# A minibinder against 1,4-dihydroxy-2-naphthoyl-CoA hydrolase

The target is a bacterial 1,4-dihydroxy-2-naphthoyl-CoA hydrolase, an enzyme that cleaves a coenzyme A thioester.

Target sequence: MSSRFDYHFRVQLHDIDAAGVVFFSHTLRHAHDAYEAFMAEMGFSLHDLIEAKQGLPLVHSEADYLRPMRHGDAVKIRLQVERLGDSSFTIAYQFFDSQGDKLARVRTTHVMLDLSNGSSMPLSEELRKSLAAYLE

Starting binder, 89 residues: HLSDKELKQYYMIQALQIFYSAGPGAIRLTITDGDMSLGLADDVTKEQLKKFLKIAKKTKNKYLKDIMLELIEKQAKKKNVDLEEIEND

The site combines a strand, running from the target's Val59 to Tyr65, with a helix bearing Phe24 and the neighbouring loops. The binder lays its first strand alongside the target's and sets its first helix against Phe23, Phe24 and the loops.

All structures and binding changes here are computed, and none has been confirmed by measurement. Each step mutates the best design so far, called the parent.

## Step 1: Leu16 and Asp33

The binder gets tyrosine in place of Leu16, which rests on target Phe24, and valine in place of Asp33, whose backbone pairs with target Val59. The prediction is that it may well bind far less avidly. No reliable complex emerges. The ring might crowd the interface, but either mutation could be responsible.

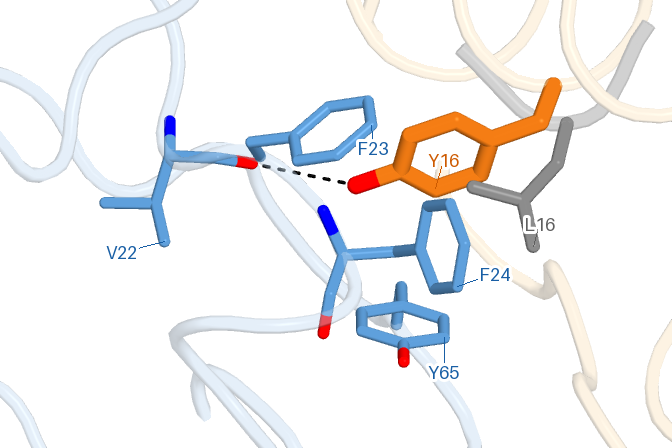
Tyrosine in place of Leu16 near target Phe23, Phe24 and Tyr65, with the old side chain gray, the new one orange and target residues blue. In every panel, a dashed line is a polar contact in that particular model; the text counts only contacts that most of the models share.

## Step 2: Ser21 and Ile27

Next come aspartate in place of Ser21, which touches target Val21, and valine in place of Ile27, which lies against target Tyr65 and pairs with its backbone. The variant is predicted to bind much less strongly than the parent, and its placement is uncertain. Repulsion from target Asp17 and poorer packing on Tyr65 are both plausible.

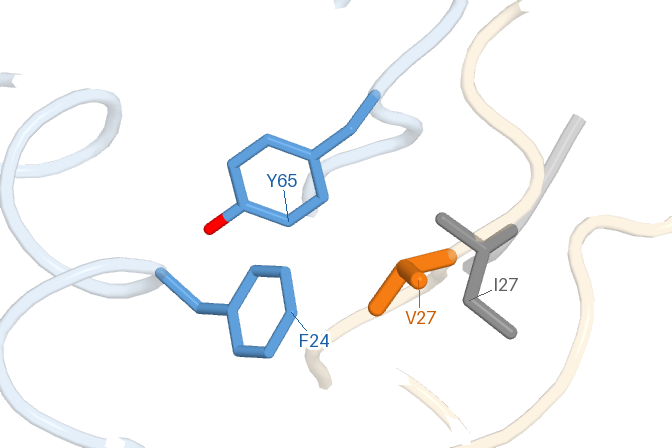
Valine in place of Ile27, with target Phe24 and Tyr65.

## Step 3: Arg28

This binder carries lysine in place of Arg28, which forms salt bridges with target Glu62 and Asp64. It underperforms the parent in modelled binding and finds no convincing pose. The charge is unchanged, so arginine's broad guanidinium group may be what spans the acids.

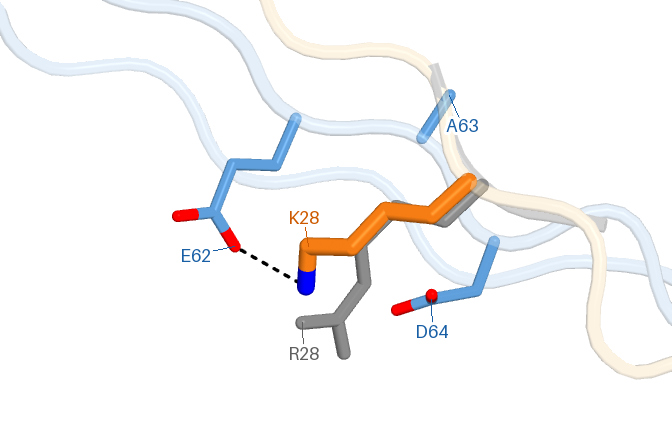
Lysine in place of Arg28, with target Glu62, Ala63 and Asp64.

## Step 4: Tyr20 and Thr32

We put aspartate in place of Tyr20 and asparagine in place of Thr32. The tyrosine contacts target Val21, Tyr65, Arg67 and Pro68 and hydrogen-bonds to the backbone of Arg67 and Met69; the threonine bonds to target His60. Per the model, affinity probably changes little, and the parent stays. Asn32 keeps its bond, but Asp20 touches only Tyr65. The contacts do not explain why that loss costs so little.

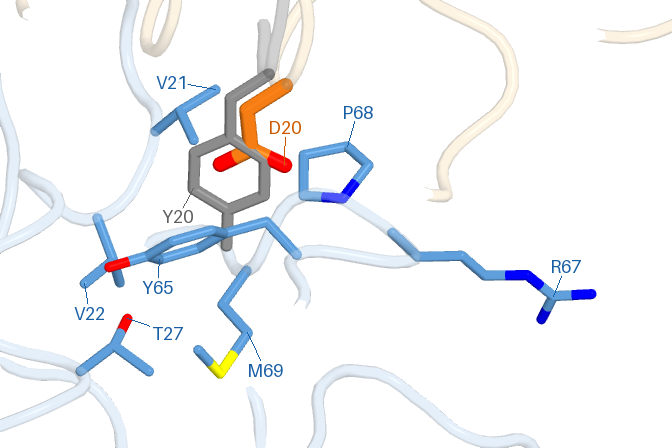
Aspartate in place of Tyr20, with target Val21, Tyr65, Arg67, Pro68 and Met69.

## Step 5: Lys51

Phenylalanine goes in place of Lys51, on the binder's second helix, with no lasting target contact. In a word, the prediction is neutral, and the mutation is not kept. The ring also stays clear of the target, which probably explains this. Elsewhere, a backbone bond from binder Ala26 to target Tyr65 gives way to one from binder Gly25 to target Leu66.

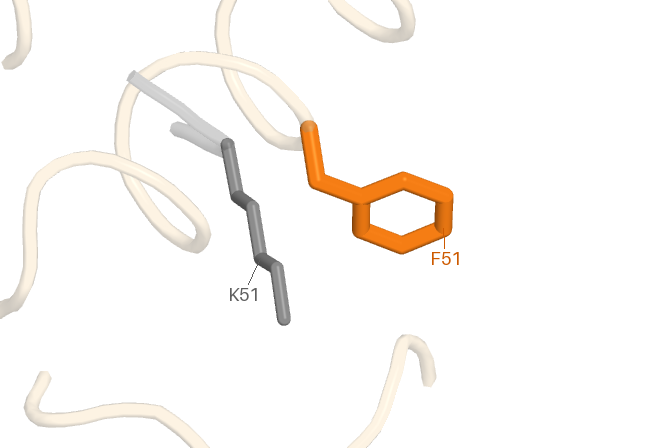
Phenylalanine in place of Lys51, with no target residue near enough to draw.

## Step 6: Leu29

Histidine goes in place of Leu29, which leans on target Phe24 and pairs with the backbone of Ala63. By the prediction, the binder may well bind less avidly. Its position is unresolved; a polar ring presumably suits this greasy spot poorly.

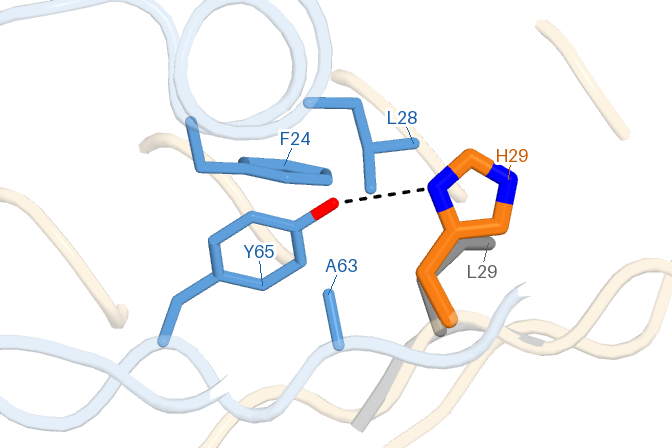
Histidine in place of Leu29, with target Phe24, Leu28, Ala63 and Tyr65.

## Step 7: Leu16

With lysine in place of Leu16, the binder's helical contact with target Phe24, computed binding is far weaker than the parent's. There is no trustworthy pose. Burying a charge among aromatic rings is the likely penalty.

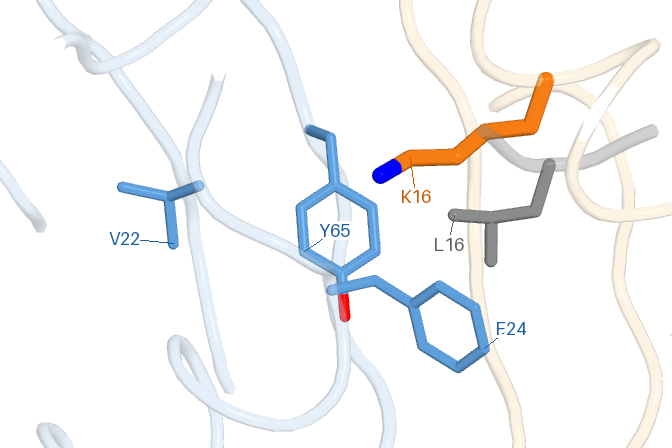
Lysine in place of Leu16, with target Val22, Phe24 and Tyr65.

## Step 8: Leu16

Here alanine stands in place of Leu16, again beside target Phe24. It falls short of the parent in predicted binding, without a settled pose. A methyl group probably leaves a gap, so the position seems to need bulk as well as hydrophobicity.

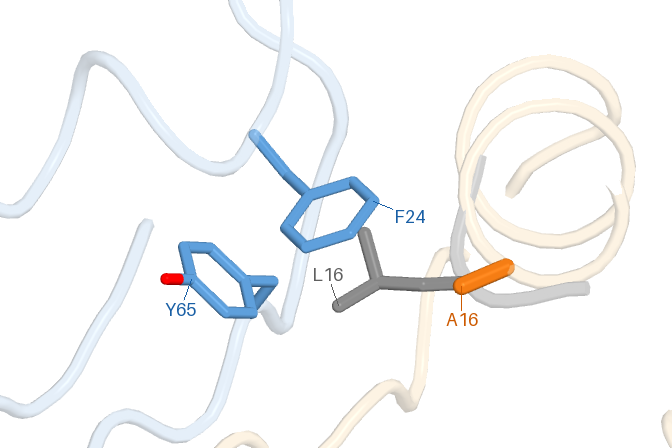
Alanine in place of Leu16, with target Phe24 and Tyr65.

## Step 9: Tyr20 and Leu29

We try tryptophan in place of Tyr20, which lies against the target's loops, and arginine in place of Leu29, which meets target Phe24. The model says affinity probably drops sharply, and it cannot place the binder with confidence. A buried arginine is suspect, though the larger ring could also contribute.

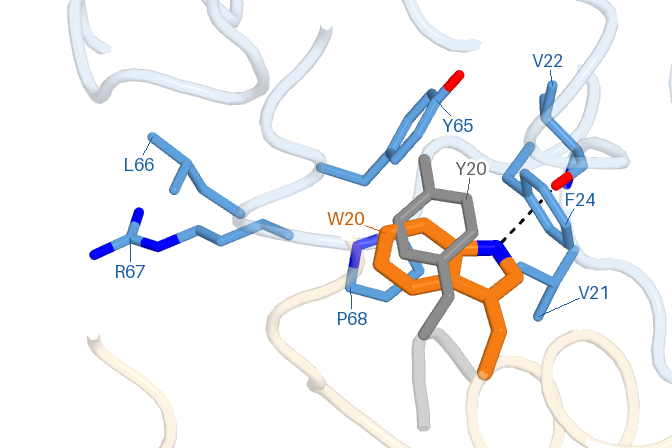
Tryptophan in place of Tyr20, with target Val21, Phe24, Tyr65, Arg67 and Pro68.

## Step 10: Leu29

Lysine goes in place of Leu29, the strand's contact with target Phe24. The computed verdict is much worse. No dependable complex forms, and as at position 16, the likely cost is stripping water from a charge.

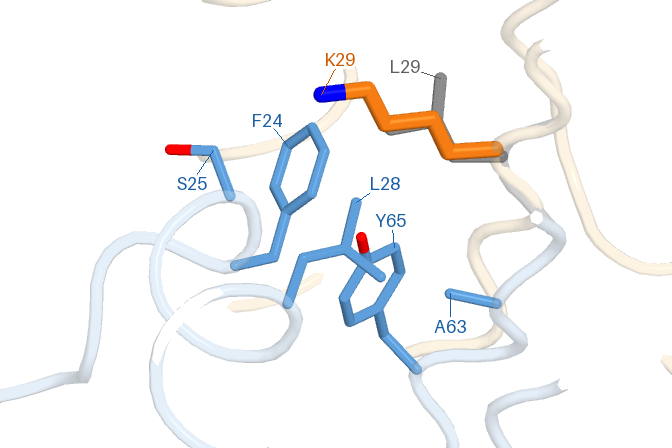
Lysine in place of Leu29, with target Phe24, Leu28, Ala63 and Tyr65.

## Step 11: Ala26

With leucine in place of Ala26, a loop residue whose backbone bonds to target Tyr65, the binder is expected to bind less avidly. The pose is uncertain. Perhaps the larger side chain disturbs the approach to the target's strand.

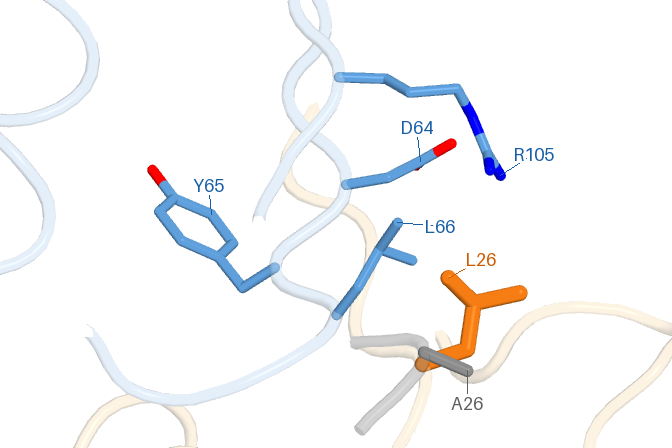
Leucine in place of Ala26, with target Asp64, Tyr65, Leu66 and Arg105.

## Step 12: Leu29

Methionine in place of Leu29 puts another nonpolar residue at the contact with target Phe24. The variant is predicted to bind less strongly than the parent and has no reliable pose. Hydrophobicity alone seems insufficient; leucine's branched shape probably matters too.

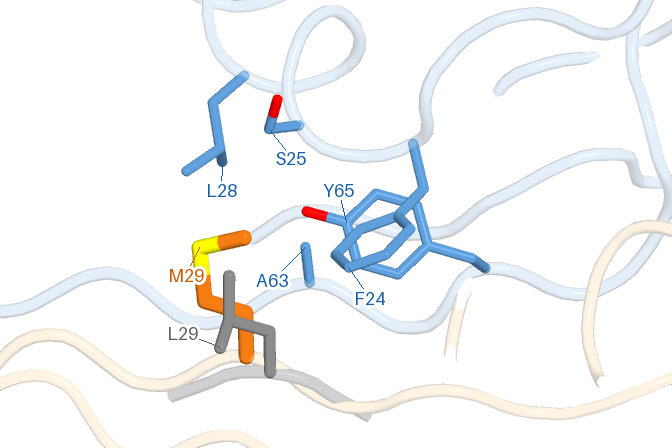
Methionine in place of Leu29, with target Phe24, Leu28, Ala63 and Tyr65.

## Step 13: Thr32

This binder carries only asparagine in place of Thr32, the partner of target His60. It roughly matches the parent in modelled binding and is not adopted. The hydrogen bond persists, so either small polar residue apparently serves.

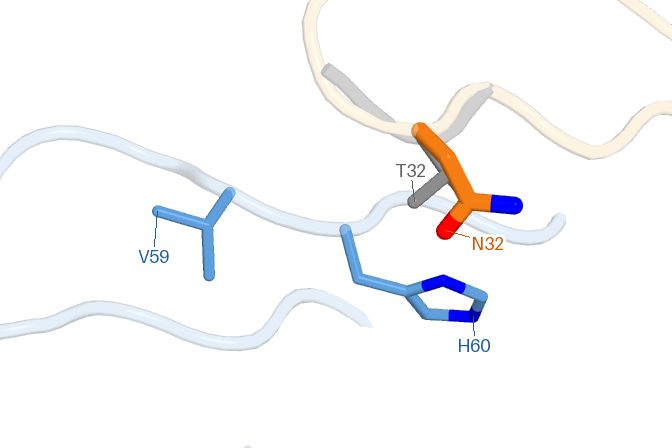
Asparagine in place of Thr32, with target Val59 and His60.

## Step 14: Ile13

Lysine goes in place of Ile13, which sits against target Phe23 and Phe24. Per the model, this probably boosts affinity, and the variant becomes the parent. Lys13 touches only Phe24, while binder Gln17 gains a hydrogen bond to the backbone of target Val22. The lysine's hydrocarbon stem may cover the ring while its charge stays in water, letting the helix settle differently.

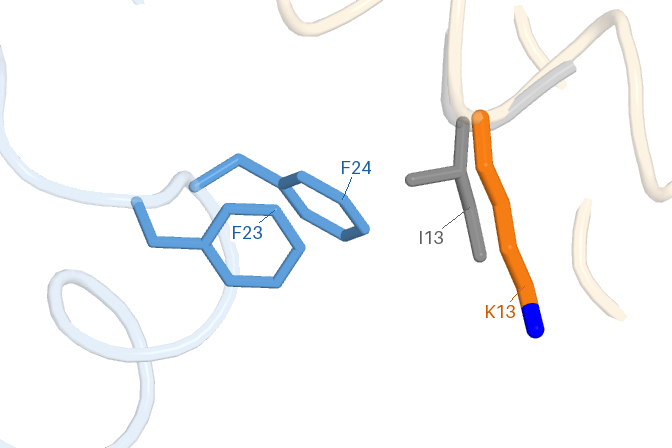
Lysine in place of Ile13, with target Phe23 and Phe24.

## Step 15: Ile27

Proline goes in place of Ile27, which meets target Tyr65 through both side chain and backbone. In a word, the prediction is better, and Pro27 joins Lys13 in the parent. Both interactions survive, and binder Gly25 bonds to target Leu66 as binder Ala26 lets go of Tyr65. That exchange brought no gain in step 5, so proline's rigidity or its fit against the ring is the likelier cause.

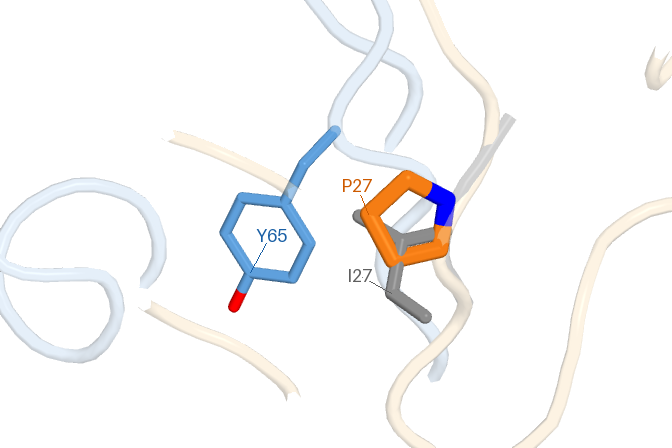
Proline in place of Ile27, with target Tyr65.

## Step 16: Pro27

With valine in place of Pro27, still the partner of target Tyr65, the model suggests the binder may well bind far less avidly. Val27 keeps the same contacts, the backbone bond reverts from binder Gly25 to Ala26, and binder Tyr20 now touches target Phe24. Losing proline's constraint may hurt, but the contacts hardly explain so large a drop.

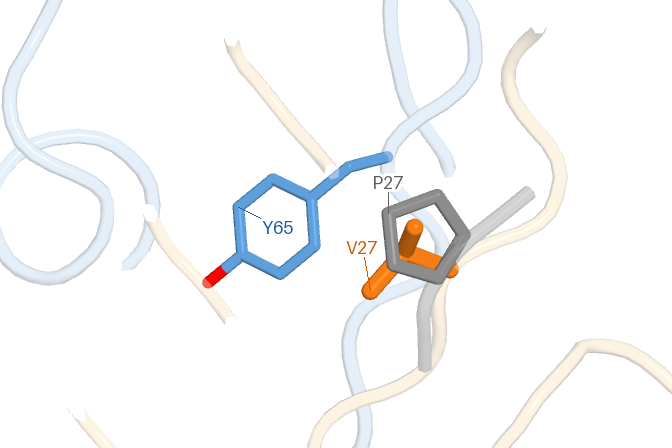
Valine in place of Pro27, with target Tyr65.

## Step 17: Leu29

Glutamine goes in place of Leu29, which still rests on target Phe24. Predicted binding is much weaker than the parent's. Gln29 keeps the backbone bond to target Ala63 but leaves Phe24 to contact and hydrogen-bond with Tyr65. The binder's helix contacts rearrange too: Gln17 and Tyr20 meet target Phe24, Lys13 loses it, and Leu16 loses target Tyr65. New polar bonds apparently cannot replace leucine's snug fit.

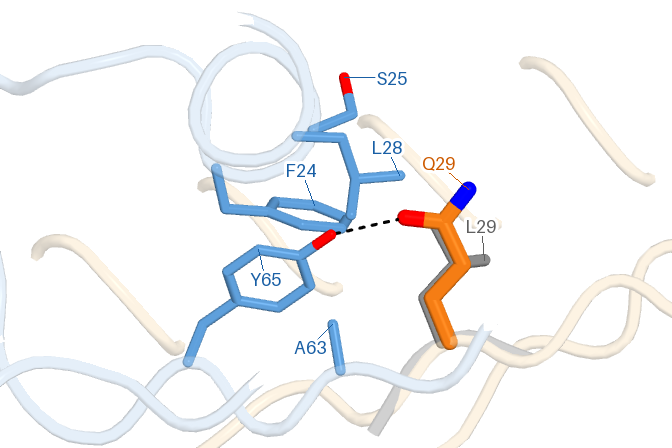
Glutamine in place of Leu29, with target Phe24, Leu28, Ala63 and Tyr65.

## Step 18: Ser21 and Ile31

This binder carries arginine in place of Ser21, which only grazes target Asp17, Val21 and Pro68, and valine in place of Ile31, whose backbone pairs with target Ser61. It outperforms the parent in computed binding, and both mutations are kept. Arg21 forms a salt bridge with target Asp17 and lies across Ala19 and Val21, while Val31 preserves the strand pairing. The salt bridge is an attractive explanation, but neither mutation is tested alone.

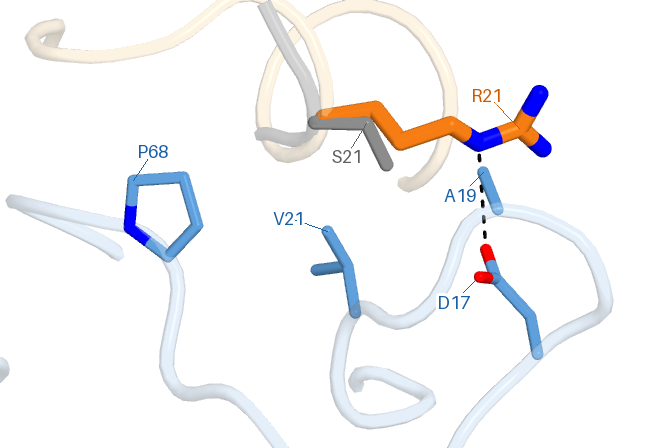
Arginine in place of Ser21, with target Asp17, Ala19, Val21 and Pro68.

## The resulting design

The best design carries Lys13, Arg21, Pro27 and Val31. It is predicted to bind far better than the starting binder, with a confidently modelled interface.

Final sequence: HLSDKELKQYYMKQALQIFYRAGPGAPRLTVTDGDMSLGLADDVTKEQLKKFLKIAKKTKNKYLKDIMLELIEKQAKKKNVDLEEIEND

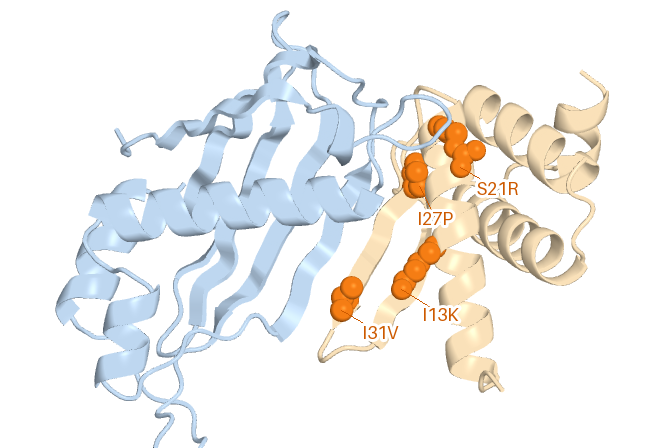
The final complex, with the target pale blue, the binder pale orange and side chains that differ from the start as orange spheres.

## What this target wants

The predictions favor a binder that pairs with the target's strand from Val59 to Leu66 and covers Phe24 with leucines at binder positions 16 and 29. Avoid charge at either position, shrinking 16, or making 29 polar; even methionine falls short there.

Along the binder's strand, they favor proline at 27 against target Tyr65, arginine over lysine at 28 facing target Glu62 and Asp64, and threonine or asparagine at 32 for target His60. Avoid valine at 27, and prefer alanine to leucine at 26.

On the binder's helix, they favor lysine over isoleucine at 13, with Gln17 bonding to the target's backbone. Arginine at 21, facing target Asp17, is supported only together with Val31. Binder Tyr20 contacts the target extensively, yet appears less essential than the leucines.